Designing a minibinder against an RnlA/LsoA toxin domain protein

The target is the bacterial toxin RNase RnlA/LsoA DBD domain-containing protein from the Patescibacteria group.

Target sequence: MRYFLDRSWFSQLPKEQQKLLELSIVLYERERQLASQLTDYSFIIFPVAKAYEGFLKQYLLQIELISQTTFEGRRFRIGRSLNPDVRYDQRDQYWLYDDVARLCGEKLAHDLWEAWLSCRNRIFHYFPLHNVTLTLAEVGDKLGLLDVTMDQAFNCQVKNGFAQPATTGQ

Starting binder: QNMMDRRVELAGKIYTLQELVDAYIRRQGLYDAGADDEPEEAELAELFNDENEAEFFQLLAEPV

In silico complex, binder last:
């Protein structure tokens, strides 16, 4: 199974994102062939999680929900911007869940958040007091979730007439 | 056989791959929690600056 790589939109991603997605697939396929029996395969997600972070930031710029200045800055919290559970009194101009929902529908807004939560936050615990590890099968499930979610995002871009971003994020 | 025991160089120091994997997880978790002003986050952010992070990803991809 070739997550991302067989999608018609793959070649339209910034080259850096293409390389990161390819790297996670290379790692995934290598470990499937080796049957190494590692205790944790979460490292396979590191490149694709970075790619997804970049994808989301570029996506928000392309659908005109953040400015170029915000895109270039280091303080914009992408996950928080899409989190539907941010407390009402903390929702500022950078809380974008409702804006994505208005442009692309509630399902996609929710799915973008769920992919972020499942493929980044739950892997990268701030307090790693729990033995959180991923099996290779669980890694495969997360790659599939990201693949489907990104496909849905591109479908919304096409339907709304936004061009696929080709920039490297400057 | 076990790639996580490999010794590699990153940013002029020798680590096992497992040590770098654990540090990367820790770095990302601190960043996501907004702990930018903690000394540990600053040290890990320097270790995994853009150039070093790219090198770390390539080290993960090297044949075992």

All structures and binding effects described here come from computation, not from measurement.

1. The first mutant is D32N. Asp32, in the binder's first helix, lies against target Arg120 and forms a salt bridge with it. The substitution is predicted to strengthen binding and is carried forward. Asn32 hydrogen-bonds to target Arg120 and Asn121, while binder Phe57 loses contact with target Lys50. An amide both donates and accepts hydrogen bonds, which may suit this site better than a charge.

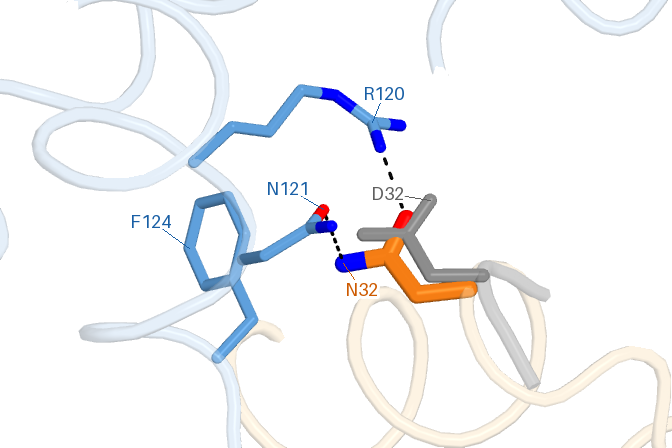
D32N beside target Arg120, Asn121 and Phe124, with the old side chain gray, the new one orange and target residues blue. The close-ups each come from a single predicted structure, whose polar contacts are dashed; the text counts only contacts that most of the models share.

2. E43A replaces a glutamate in the binder's second helix that has no steady target contact. This mutant ranks far lower than the best design so far and is dropped. It yields no reliable bound structure, and the contacts do not explain why.

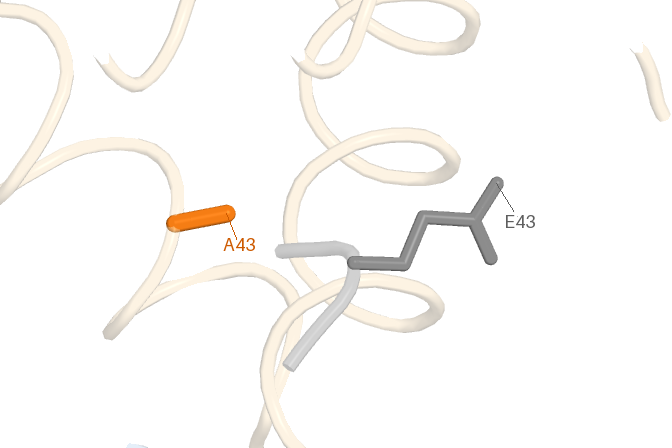
E43A laid onto the earlier design's pose, with no target residue close enough to draw.

3. A11G and E38T change two binder loop residues. Ala11 has no lasting target contact, and Glu38 only grazes target Tyr126. Together they are predicted to stabilize the complex, so both are kept. Neither new residue touches the target consistently, but binder Leu60 now packs against target Leu27. The benefit may be indirect and cannot be assigned to either substitution.

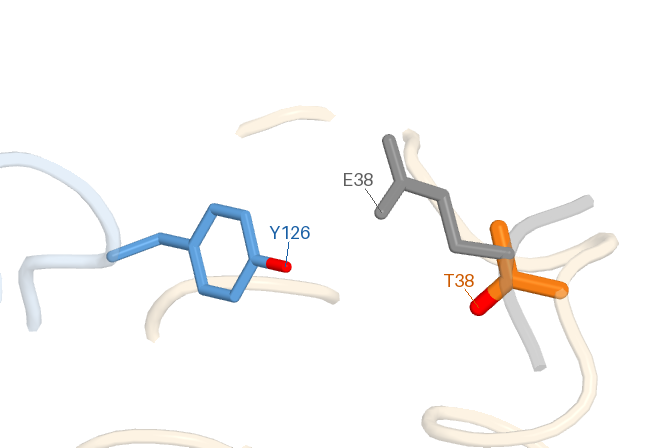
E38T near target Tyr126.

4. G29A adds a methyl group in the first helix, where Gly29 brushes target Phe124, His125 and Tyr126. It is predicted to be tolerated, with no clear gain, and is not kept. Ala29 still skims Phe124 and Tyr126. Binder Met3 gains contact with target Arg30 while binder Leu30 leaves Tyr126, changes that may offset each other.

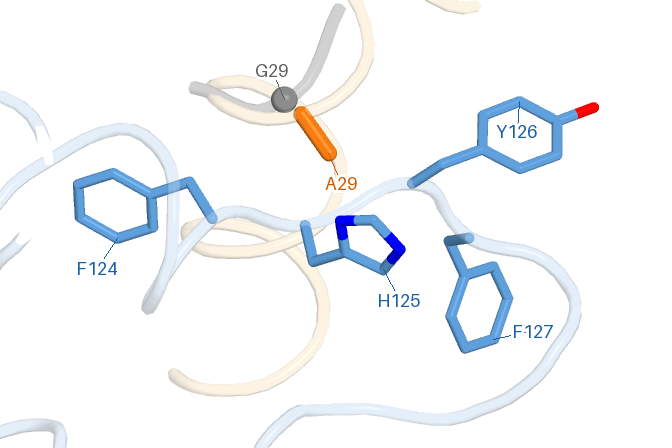
G29A with target Phe124, His125, Tyr126 and Phe127.

5. Y24E swaps a ring for an acid in the first helix, where Tyr24 rests on target Phe46 and Phe124. The mutant ranks lower, so tyrosine stays. Glu24 touches Phe46 but loses Phe124, and new packing between binder Tyr31 and target Arg77 does not make up for it. A small charged side chain is probably a poor partner for these nonpolar rings.

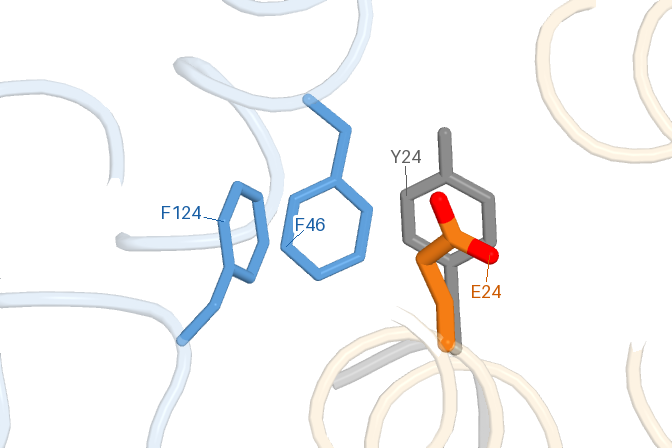
Y24E with target Phe46 and Phe124.

6. Next come M3H and F57W. Met3, in the binder's opening loop, touches target Leu38 and Phe43. Phe57, in the third helix, contacts target Leu20, Leu23, Phe46, Pro47 and Lys50. The pair is predicted to weaken binding and is discarded. His3 trades Phe43 for a hydrogen bond to target Glu31, and Trp57 keeps all but Lys50. Some packing appears elsewhere, but hydrogen bonds from binder Gln28 to target Arg120 and from binder Ala61's backbone to target Arg30 disappear. The bulkier ring may shift the binder, though His3 could also be responsible.

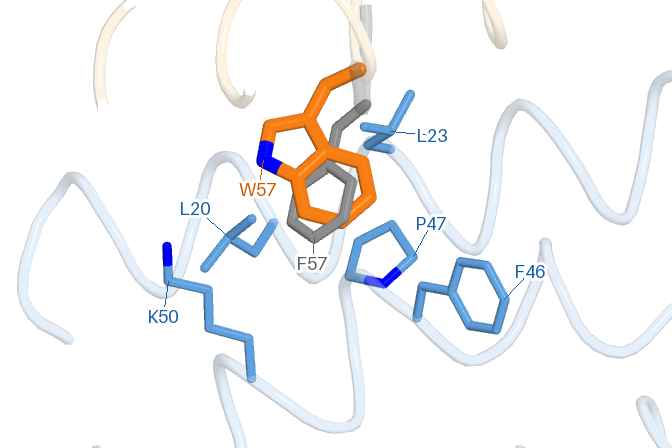
F57W among target Leu20, Leu23, Phe46, Pro47 and Lys50.

7. P39E and E41Y alter second-helix residues that have no steady target contact. The ranking hardly moves, and neither is retained. Both new residues also stay clear of the target. Binder Tyr31 gains packing and a hydrogen bond with target Arg77, perhaps balancing the hydrogen bonds that binder Gln28 and Asn32 lose to target Arg120.

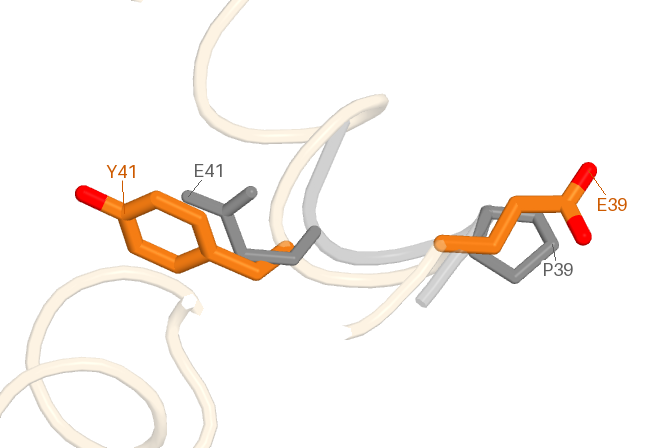
P39E and E41Y, with no target residue near enough to show.

8. Q1G is combined with I25M. The binder's terminal Gln1 hydrogen-bonds to target Thr39, and Ile25 in the first helix packs against target Phe46 and Phe124. This mutant is predicted to destabilize the complex and is set aside. Gly1 loses the hydrogen bond, while Met25 keeps both rings. The cost could lie in that lost bond or in replacing a rigid, branched side chain with a flexible one.

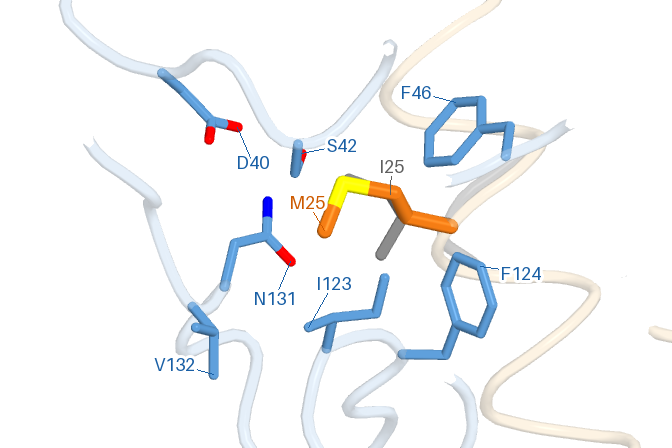
I25M with nearby target residues, including Phe46, Ile123 and Phe124.

9. I25L and L60Q change Ile25, on target Phe46 and Phe124, and Leu60 in the third helix. Leu60 contacts target Leu27 and Phe43, and its backbone hydrogen-bonds to target Arg30. The combination is predicted to be very damaging and is dropped. Gln60 keeps those contacts but puts a polar amide on a hydrophobic patch. Leu25 loses Phe124, as do binder Tyr24 and Gln28, and Gln28 also loses its hydrogen bond to target Arg120. Either the polarity or the loosened packing could account for the result.

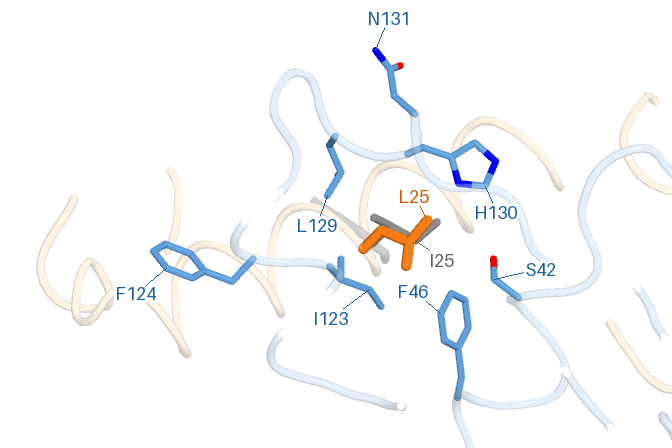
I25L with surrounding target residues, including Phe46, Ile123 and Phe124.

10. L60W, on its own, enlarges the binder side chain lying against target Leu27 and Phe43. Predicted binding weakens sharply, so leucine stays. Trp60 retains these contacts and the backbone bond to target Arg30, but binder Met4 comes off Phe43 and binder Leu30 comes off target Tyr126. The indole is probably too large to fit without disturbing the rest of the interface.

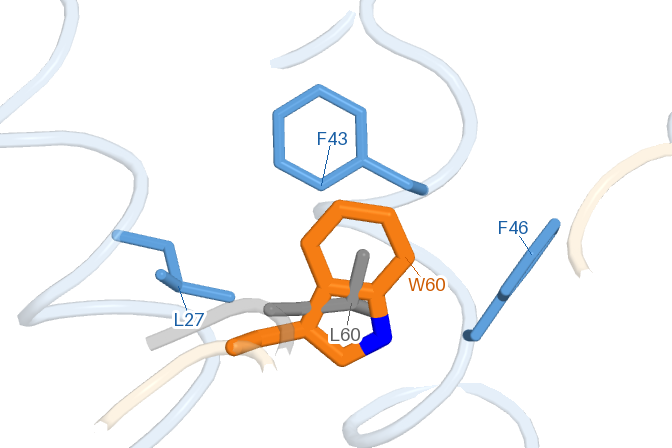
L60W against target Leu27, Phe43 and Phe46.

11. R26M and Q58R change Arg26, which packs on target Tyr126 from the first helix, and Gln58, which grazes target Leu23 from the third. The pair is predicted to be neutral and is not adopted. Met26 still lies against Tyr126, and Arg58 makes no steady contact. This suggests that the packing at position 26 needs a long side chain more than a charge.

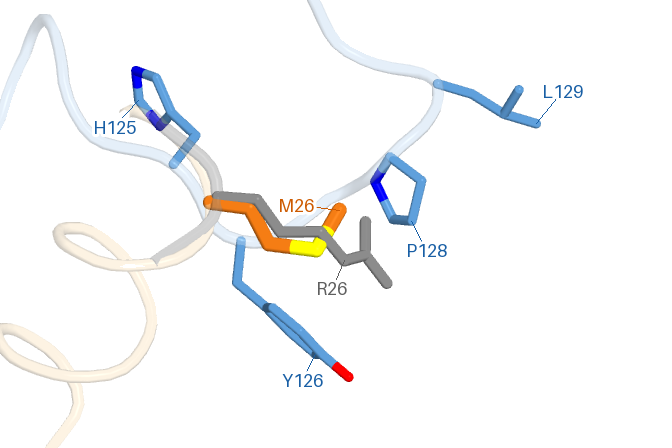
R26M near target His125, Tyr126, Pro128 and Leu129.

12. Y24K puts a positive charge in place of the binder ring that touches target Phe46 and Phe124. It ranks lower than the best design so far and is dropped. Like glutamate, lysine keeps Phe46 and loses Phe124. Binder Gly29 gains a backbone hydrogen bond with Phe124, among other shifts, but binder Leu30 leaves target Tyr126 and binder Asn32 loses its bond to target Arg120. Since both charges do poorly, the likely cause is the loss of tyrosine's fit against the rings.

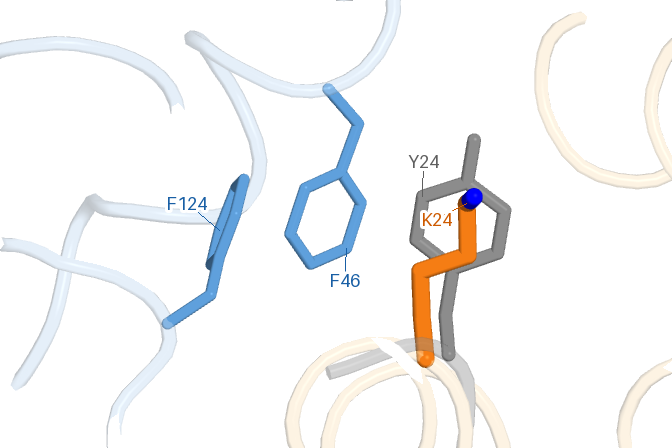
Y24K with target Phe46 and Phe124.

13. R27W and A35M replace Arg27 in the first helix and Ala35 in the following loop, neither of which steadily touches the target. The mutant is predicted to be advantageous, and both substitutions go forward. Met35 reaches target Tyr126, while Trp27 makes no steady contact. Methionine's long, nonpolar side chain covering the ring is a plausible reason, although it is not tested alone.

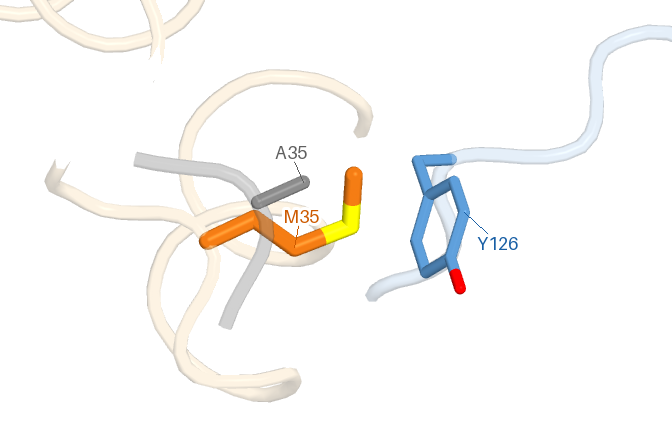
A35M beside target Tyr126.

14. Y24F and Q58W remove the hydroxyl from binder Tyr24, on target Phe46 and Phe124, and enlarge binder Gln58, which brushes target Leu23. Binding is predicted to weaken, and neither is kept. Phe24 holds both rings, and Trp58 has no lasting target contact. The contacts offer little explanation, so the missing hydroxyl and the added tryptophan both remain possible causes.

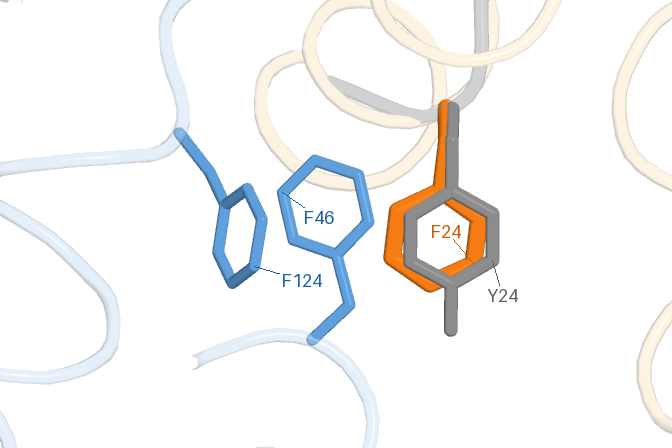
Y24F with target Phe46 and Phe124.

15. F56Y and L60D both lie in the third helix. Phe56 rests on target Phe46, and Leu60 on target Leu27 and Phe43. The pair ranks far lower and is discarded. No dependable bound structure emerges. Burying aspartate's charge on a hydrophobic patch is a likely cause, but the new hydroxyl at position 56 may contribute.

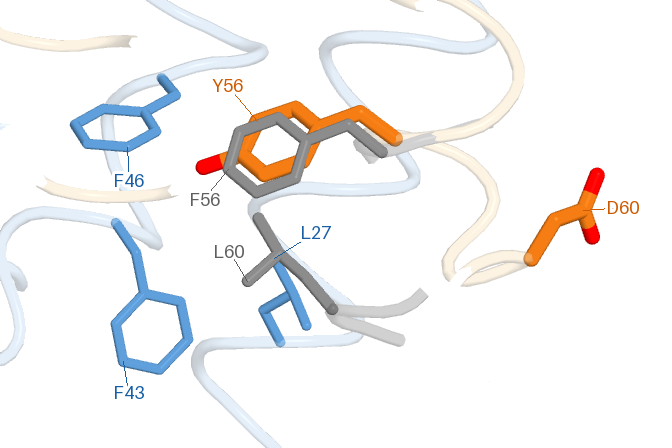
L60D and F56Y laid onto the earlier design's pose, near target Leu27, Phe43 and Phe46.

16. V21F and E53L change first-helix Val21, which touches target Phe46, and third-helix Glu53, which packs and forms a salt bridge with target Lys50. They are predicted to destabilize the complex greatly and are dropped. Phe21 still meets Phe46, and Leu53 touches Lys50 without the salt bridge. Binder Phe57 gains Lys50, but binder Leu60 loses target Phe43. Crowding at position 21 and the lost charge pair could each play a part.

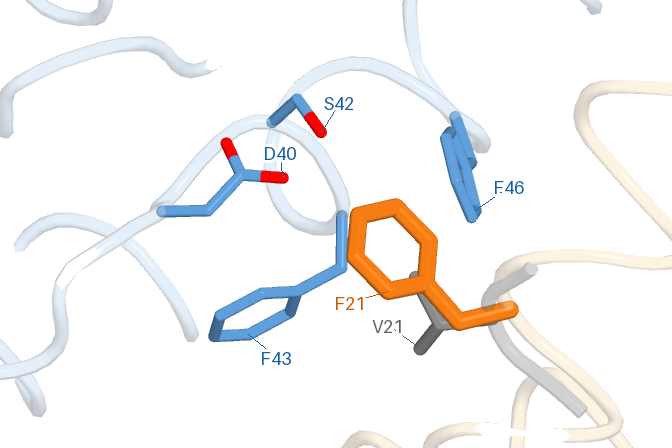
V21F near target Asp40, Ser42, Phe43 and Phe46.

17. M3I is paired with Y31R. Binder Met3 touches target Leu38 and Phe43, while first-helix Tyr31 packs against and hydrogen-bonds to the target's Glu53. The mutant ranks about level with the best design so far, which stays unchanged. Ile3 only grazes target Arg30, and binder Phe57 gains target Lys50. Arg31 forms a salt bridge with target Glu53 but sits close to target Arg120, so repulsion may cancel the attraction.

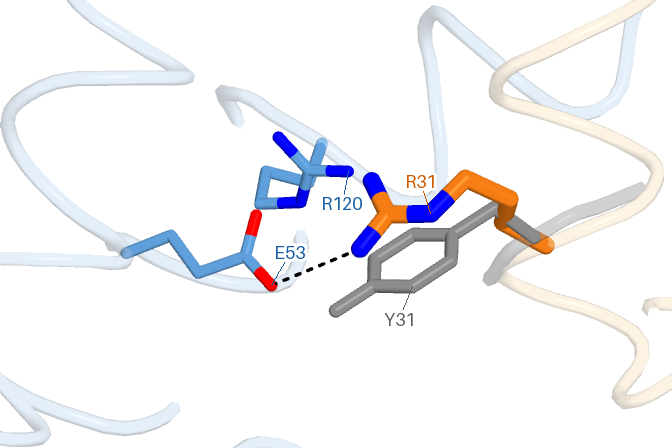
Y31R with target Glu53 and Arg120.

18. L30V and E53R shorten first-helix Leu30, which lies on target Tyr126, and reverse the charge of binder Glu53, the salt-bridge partner of target Lys50. The pair is predicted to be damaging and is not kept. Val30 still touches Tyr126, while Arg53 places a positive charge against Lys50. Repulsion is the likelier cause, though the substitutions are not separated.

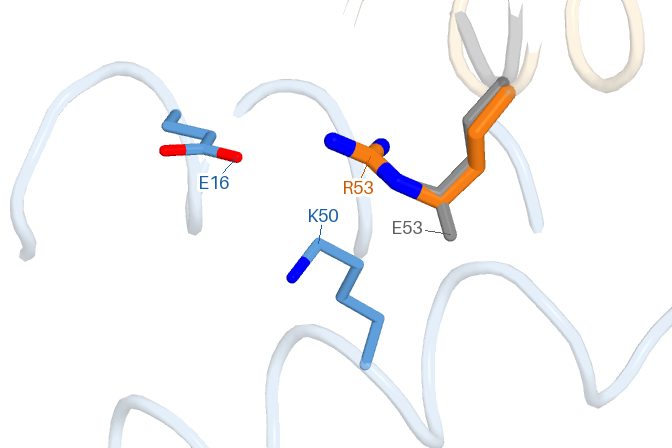
E53R near target Glu16 and Lys50.

The best design overall is mutant 13, carrying A11G, R27W, D32N, A35M and E38T. It ranks far higher than the starting binder, and its interface is predicted with confidence.

Final binder: QNMMDRRVELGGKIYTLQELVDAYIRWQGLYNAGMDDTPEEAELAELFNDENEAEFFQLLAEPV

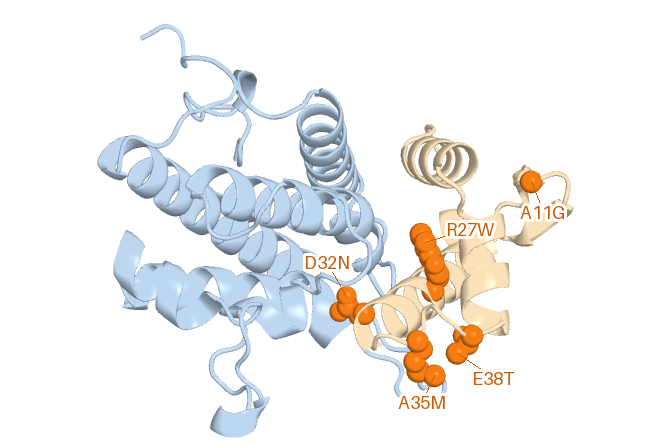
The final complex, with the target pale blue, the binder pale orange and side chains that differ from the start as orange spheres.

The predictions favor a closely fitted hydrophobic core. Binder Val21, Tyr24, Ile25 and Phe56 cover target Phe46, with Tyr24 and Ile25 also reaching Phe124. Binder Phe57 sits among target Leu20, Leu23, Phe46 and Pro47, and binder Leu60 meets target Leu27 and Phe43. Tyrosine is preferred at position 24 and a medium-sized nonpolar side chain at 60. Around target Tyr126, the favored design packs Arg26, Leu30, Ala33 and Met35.

At the edges, the predictions favor matched polar groups: binder amides at 28 and 32 for target Arg120, with Asn32 also reaching Asn121, and binder acids at 53 and 36 for target Lys50 and Arg77. Binder Tyr31 hydrogen-bonds to target Glu53, and the backbone of binder residues 60 to 62 to target Arg30.

They disfavor charge at binder position 24 and tryptophan at 60. On the less certain evidence of paired substitutions, they also disfavor polarity at 60, replacing Ile25, extra bulk at 21 or 57, and losing the acid at 53. Binder Glu43 is best left in place too, since alanine there is predicted to be very damaging even away from the interface.